Mutating a nanobody against a NIPSNAP domain-containing protein

The starting design was a 122-residue nanobody (VHH), modelled against a helix and a neighbouring strand of its target, a NIPSNAP domain-containing protein. All structures and binding outcomes here were computed predictions rather than measurements.

Target sequence: MPVIFEVLQYTLKKGTGHQFHSVMLNESIPLHVECGLKVVNFGNSLDNSDKYFLIRSFSDIGTMEQKLESFYASDKWRNGPRTAIVSMIEESHRVLLDEFNF

Starting nanobody: EVQLVESGGGVVQPGGSLRLSCAASGFTLRRAFMYWYRQAAGIERELIASINREGIPYYVDSVKGRFTISRDNSENTMYLQMNSLRAEDTGLYYCAALHFYTSKSGLLYLYWGQGTLVTVSS

Folding the sequences together gives this model.
């Protein structure tokens, strides 16, 4: 089965980009990895710190749905970084990709 | 092949100081996000400090002003200077590294040390 990539783009509240990155780096990403989620990369946009990306990978769409549902329902997420992260996101967009074709 | 080895723990009185070391092997510490966690008895492991790839530190409020995280890229070692220690600082201190696994996947992986015990008692 081919690997899939989930590319998330967040529009954050004005002026919160660096704070958002701090929560991602220190809380959310370590928790992702601890819980078995595969993170490819993350960070602020070079031309606007209030634009943010997160790229995750999964073996297939069914596994993605199952793992994301479990992760976001978990006590470690809900009692950890959720409140801060959700409060700073104004918009979220998702693109699902198979392996990159170049 | 990746290893993190903590040292420098011990017993100190309140108000004392300790310096913890985390020696890394199997990867270049400069390319990783590095963390110090601690675990008190009966409590889940908690983040206390981190240092990003640019060398910018982060501290939780309970240690800010008392603890200093640093790294020496030439020795591939991270440090935690702990001053003005308190009884509530007692616990097992872990270093951790978030680093891209060197396989073809390019995925982030979280590596843990074995921990070093810090006891603050009078």
């Amino acid at each position: 089965m081919p690997v899939i990539f989930e590319v998330l783009q967040y529009t954050l509240k004005k002026g919160t980009g660096h704070q958002f990155h701090s929560v991602m780096l220190n809380e959310s990403i370590p928790l992702h990895v601890e819980c078995g989620l595969k993170v490819v990369n993350f960070g602020n946009s070079l031309d606007n710190s209030d634009k943010y990306f997160l790229i995750r990978s999964f073996s297939d769409i069914g596994t993605m749905e199952q793992k994301l549902e479990s992760f976001y329902a978990s006590d470690k997420w809900r009692n950890g970084p959720r409140t801060a992260i959700v409060s700073m996101i104004e918009e979220s967009h998702r693109v699902l990709l198979d392996e990159f074709n170049f | 092949e990746v290893q993190l080895v903590e040292s420098g723990g011990g017993v100190v009185q309140p108000g004392g100081s300790l310096r913890l070391s985390c020696a890394a092997s199997g990867f270049t510490l400069r390319r990783a996000f590095m963390y110090w966690y601690r675990q008190a008895a009966g409590i889940e492991r908690e983040l206390i400090a981190s240092i990003n790839r640019e060398g910018i530190p982060y501290y939780v409020d309970s240690v800010k002003g008392r603890f200093t995280i640093s790294r020496d890229n030439s020795e591939n070692t991270m440090y935690l200077q702990m001053n003005s220690l308190r009884a509530e600082d007692t616990g097992l201190y872990y270093c951790a590294a978030l680093h891209f696994y060197t396989s073809k996947s390019g995925l982030l992986y979280l590596y843990w040390g074995q921990g070093t015990l810090v006891t603050v008692s009078s």

Numbering runs sequentially along each chain, without an antibody scheme. Binder L47, S50 and Y58 gathered around N26 on the target helix, while binder Y35 hydrogen-bonded to the backbone of target L25. In CDR3, L98 rested on target I29, and L108 made a backbone-to-backbone hydrogen bond with target V39. Each candidate carried binder mutations made on the current lead, initially this design, and was compared with it.

1. Y35I+Y58Q+L98Q+F100Q replaced residues touching target L25 and P30 (Y35), N26 (Y58), I29 (L98) and, faintly, V40 and N41 (F100). The result was a large predicted loss. No reliable pose emerged; removing several helix contacts together was a plausible cause.

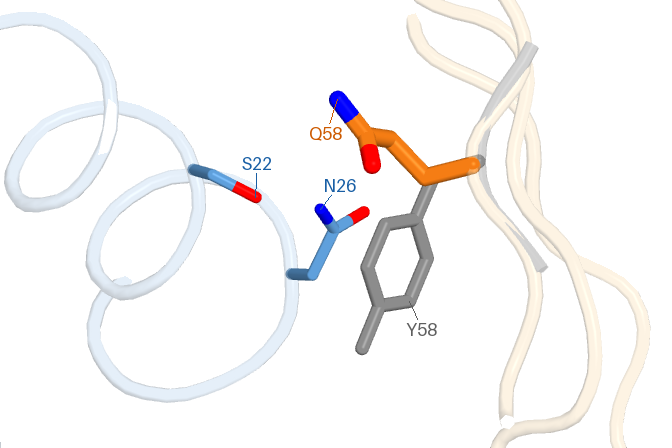
Y58Q laid onto the earlier pose, with the old side chain gray, the new one orange, and target S22 and N26 blue. In every panel, a dashed line is a polar contact in that particular model; the text goes by what most predictions agree on, which may be fewer bonds.

2. N52Q+Y58R changed CDR2, where N52 grazed target L25 and Y58 lay against target N26. The calculation strongly disfavored the pair and could not place the nanobody with confidence. Losing the ring at 58 may have mattered, although neither mutation was tested alone.

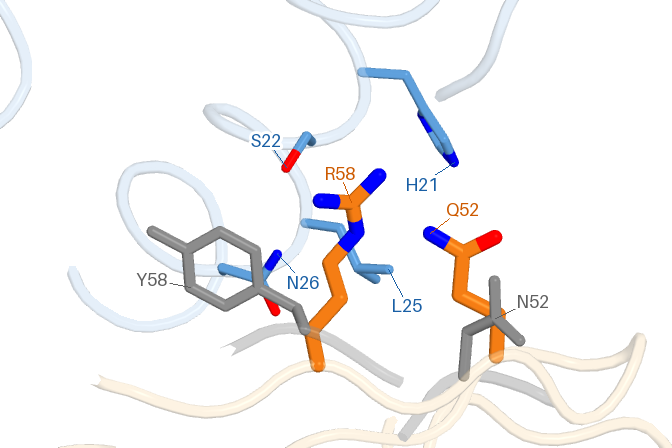
Y58R and N52Q with target H21, S22, L25 and N26.

3. Y58N+L108I altered the ring against target N26 and the leucine against target V39 and F42. A large predicted loss followed, with no dependable pose. Either the shorter side chain at 58 or the different branching at 108 could have spoiled the fit.

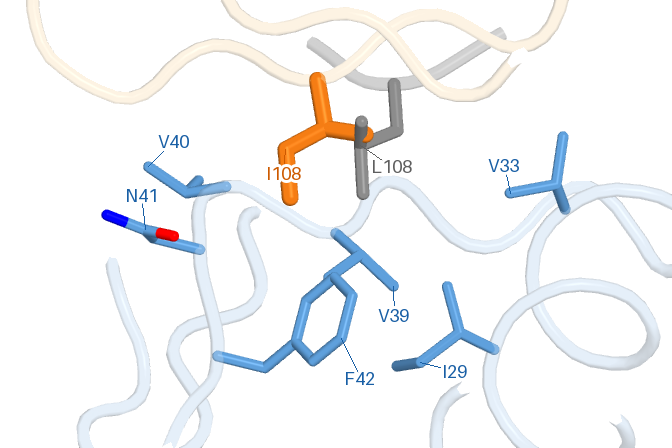
L108I with target I29, V33 and V39 through F42.

4. F33E+S50P+G106S+L108W spanned all three CDRs. F33 had covered target L25 and F42, S50 had hydrogen-bonded to target N26, G106 had brushed target V40, and L108 had met target V39 and F42. This candidate was heavily disfavored. Its placement was unresolved, leaving the added charge, lost hydroxyl and bulky tryptophan all as possible causes.

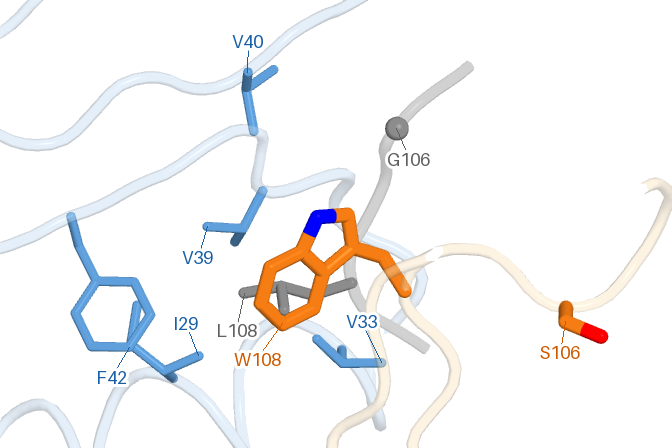
L108W and G106S laid onto the earlier pose, with target I29, V33, V39, V40 and F42.

5. Y35N+Y109W exchanged the tyrosine contacting target L25 and P30, and another that only skimmed target V33. The predicted loss was large, so the starting design remained the current lead. No clear pose formed; asparagine was probably too short to reproduce the Y35 hydrogen bond.

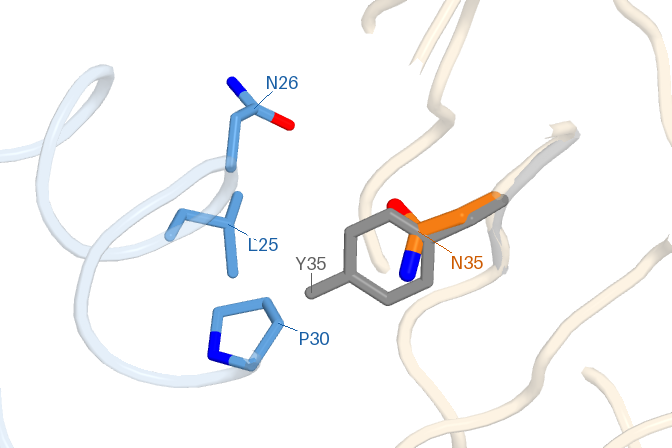
Y35N laid onto the earlier pose, with target L25, N26 and P30.

6. Y58H+G106P+L107S changed the ring on target N26, the glycine near target V40, and the leucine across target K38 and V40. It gave a predicted gain and became the current lead. H58 kept the contact with target N26, S107 kept only target K38, and binder F100 settled against target V40. P106 made little contact, but may have stiffened CDR3 in a useful shape.

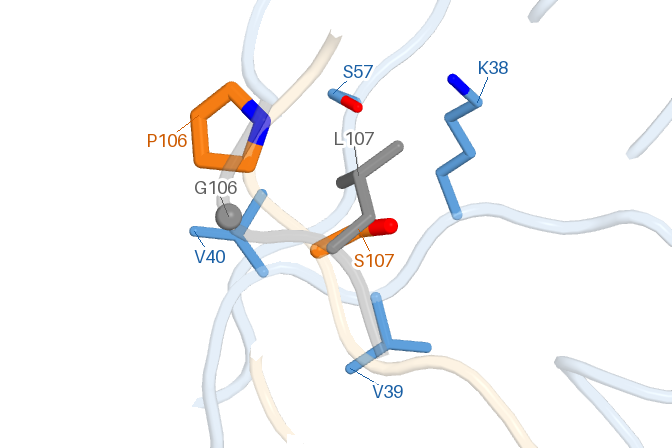
L107S and G106P with target K38, V39, V40 and S57.

7. L98I+Y109P+L110Y reworked CDR3, where L98 met target I29, Y109 had no consistent partner, and L110 grazed target P30 and V33. The calculation returned a large loss and no trustworthy pose. Proline may have distorted the backbone beside binder L108, or the other replacements may have fitted the helix poorly.

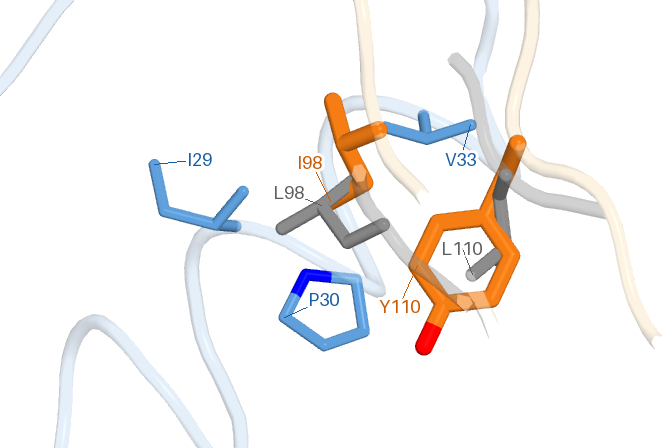
L98I and L110Y with target I29, P30 and V33.

8. S50N+H58S+L98Y+S107M replaced two partners of target N26 (S50 and H58), one of target I29 (L98) and one of target K38 (S107). It was strongly disfavored. Its contacts could not be assigned, but disturbing the residues around target N26 and crowding target I29 were both plausible explanations.

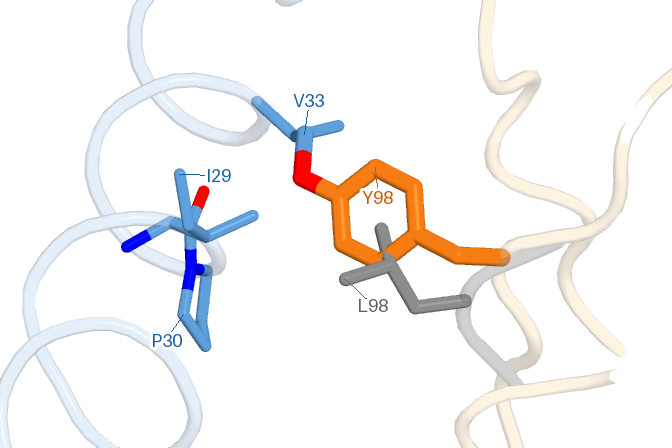
L98Y with target I29, P30 and V33.

9. H58Y+F100L+S107Y+Y109N changed the residues against target N26, V40 and K38, respectively, plus the unengaged Y109. The prediction was essentially unchanged, and the current lead stayed. Y58 still met target N26, Y107 covered target K38 and V40, and binder L98 reached target F42. L100 and N109 only brushed target V40 and V33, respectively, so added and weakened packing may have cancelled.

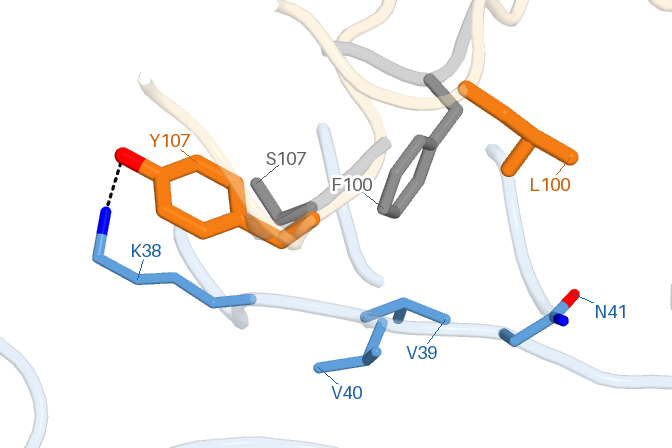
S107Y and F100L with target K38, V39, V40 and N41.

10. F33D+N52D+F100Q+L110M replaced the rings on target L25 and F42 (F33) and V40 (F100), plus light contacts with target L25 (N52) and P30 and V33 (L110). The outcome was about neutral, and nothing was carried forward. D33 retained target L25, D52 grazed target H21 and L25, Q100 disengaged, and M110 leaned on target P30. Binder L108 lost its packing against target V39, but binder L98 and P106 picked up target F42 and V40, perhaps compensating.

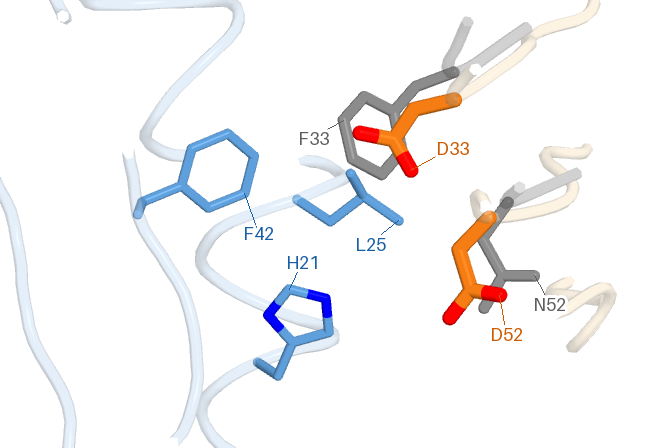
F33D and N52D with target H21, L25 and F42.

11. F33V+H58N+S105E altered the partner of target L25 and F42, the ring on target N26, and a serine hydrogen-bonded to target K38. A large predicted loss resulted, without a settled pose. Glutamate can pair with lysine, but any such benefit was apparently outweighed, possibly by removal of the ring at 58.

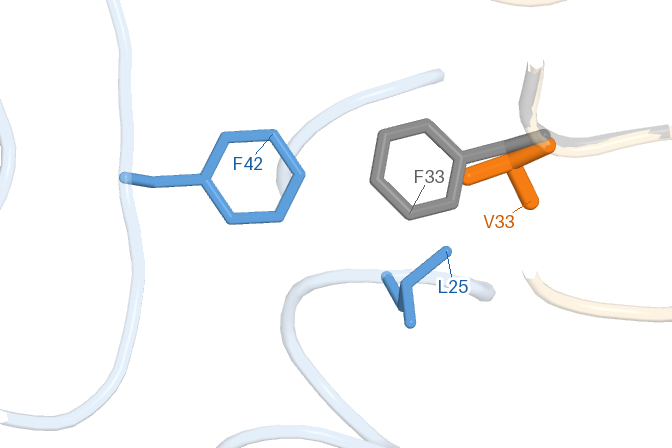
F33V with target L25 and F42.

12. F33R+L108I changed two residues that shared target F42 and also touched target L25 and V39, respectively. The calculation disfavored it by a wide margin and gave no convincing placement. Arginine may have suited this hydrophobic patch poorly, though L108I had now appeared in two large losses.

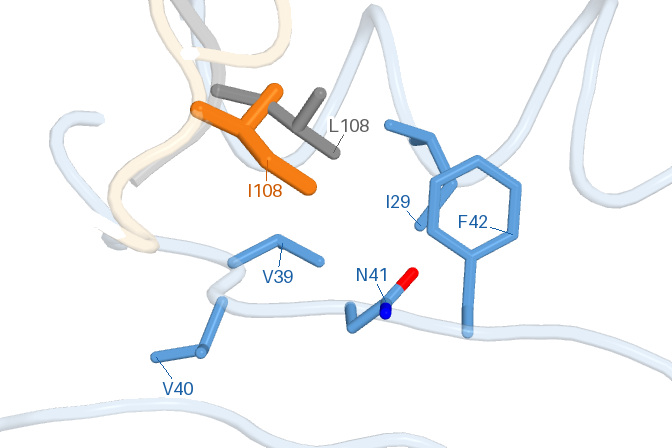
L108I with target I29 and V39 through F42.

13. F100R+S107Y replaced the phenylalanine on target V40 and the serine on target K38. The pair was favored and became the current lead. R100 hydrogen-bonded to the backbone of target V40, Y107 spread over target K38, V40 and S57 with a hydrogen bond to S57, and binder L98 gained target F42. Y107 had also appeared in neutral candidate 9, suggesting that the gain depended on R100 or on the combination.

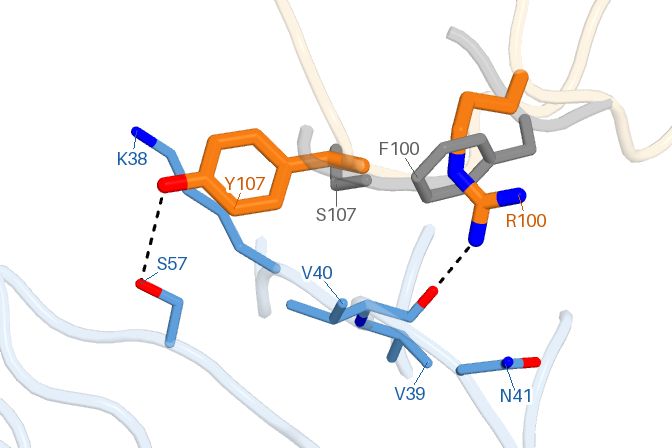
S107Y and F100R with target K38 through N41 and S57.

14. H58Y+K104R+S105V+L110M changed the ring on target N26, two CDR3 residues then lacking stable contacts, and a leucine lying on target P30, V33 and E34. A predicted gain made this the current lead. R104 formed a salt bridge with target E99 and a hydrogen bond to the backbone of target M1. V105, Y58 and M110 rested on target F5, N26 and P30, respectively. The wider footprint may have outweighed the lost hydrogen bonds of R100 and Y107, and the latter's lost contact with target V40.

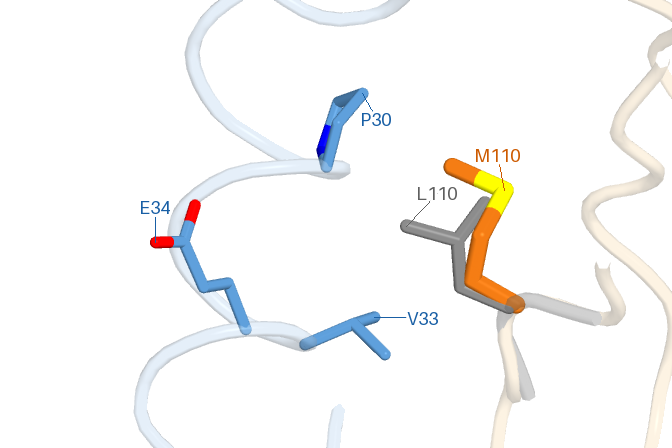
L110M with target P30, V33 and E34.

15. F33D+L108V shortened the side chains against target L25 and F42, and target V39 and F42, respectively. The calculation showed no real change, and the current lead was kept. V108 preserved the leucine's contacts and backbone hydrogen bond, while D33 held only target L25. Binder V105 left target F5, but R100 hydrogen-bonded to target N41 and the F42 backbone and lay against F42, possibly making up for the missing ring.

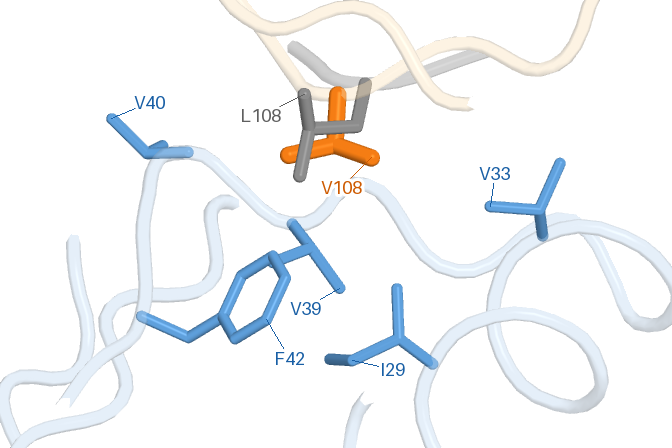
L108V with target I29, V33, V39, V40 and F42.

16. R104V+P106V replaced the arginine bonded to target M1 and E99 and the proline skimming target V40. It came out about level and was not adopted. V104 had no lasting contact, and V106 remained marginal. The contacts did not explain this tolerance, which suggested that the salt bridge was dispensable.

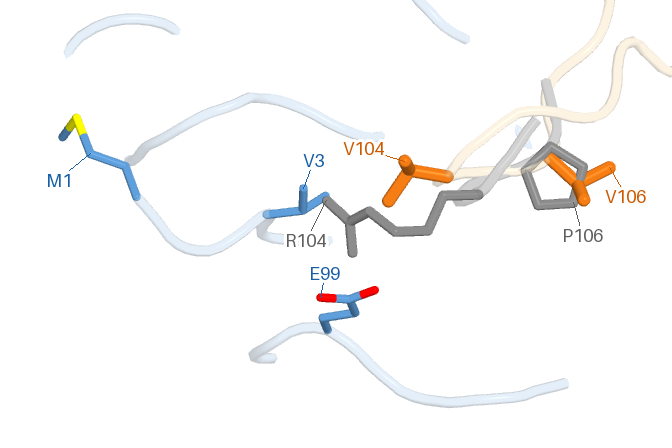
R104V and P106V with target M1, V3 and E99.

The best design overall was candidate 14, which differed from the start by F100R+K104R+S105V+G106P+L107Y+L110M, with tyrosine restored at 58. It represented a large predicted gain over the starting design, and its interface was modelled with moderate confidence.

Final nanobody: EVQLVESGGGVVQPGGSLRLSCAASGFTLRRAFMYWYRQAAGIERELIASINREGIPYYVDSVKGRFTISRDNSENTMYLQMNSLRAEDTGLYYCAALHRYTSRVPYLYMYWGQGTLVTVSS

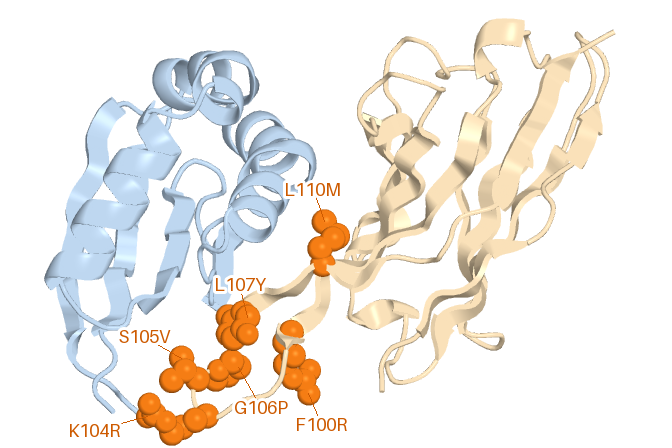
The final complex, with the target pale blue, the binder pale orange, and side chains differing from the start as orange spheres.

Against the target helix, the predictions favored keeping binder Y35 to reach the L25 backbone, binder L47 and S50 around N26, and binder L98 on I29. Binder position 58 appeared to need a ring, tyrosine or histidine, to lie against target N26. Every candidate that changed 35, 50 or 98, or removed that ring, was strongly disfavored, although each carried other mutations too.

Around target V39 and F42, the predictions favored a backbone hydrogen bond and an aliphatic side chain at binder 108. Leucine or valine served, whereas isoleucine and tryptophan appeared only in large losses, so branching alone was no explanation. Binder F33 covered target L25 and F42, yet aspartate was tolerated there twice; glutamate, valine and arginine occurred only in disfavored combinations.

The lasting changes all lay in CDR3, and were favored in groups: arginine at 100, proline at 106, tyrosine at 107 against target K38, valine at 105 on target F5, and methionine at 110 on target P30, with the accompanying R104 apparently optional. Overall, the predictions favored preserving the core helix contacts and backbone pairing while varying binder positions 100 and 104 through 107 to cover more of the target.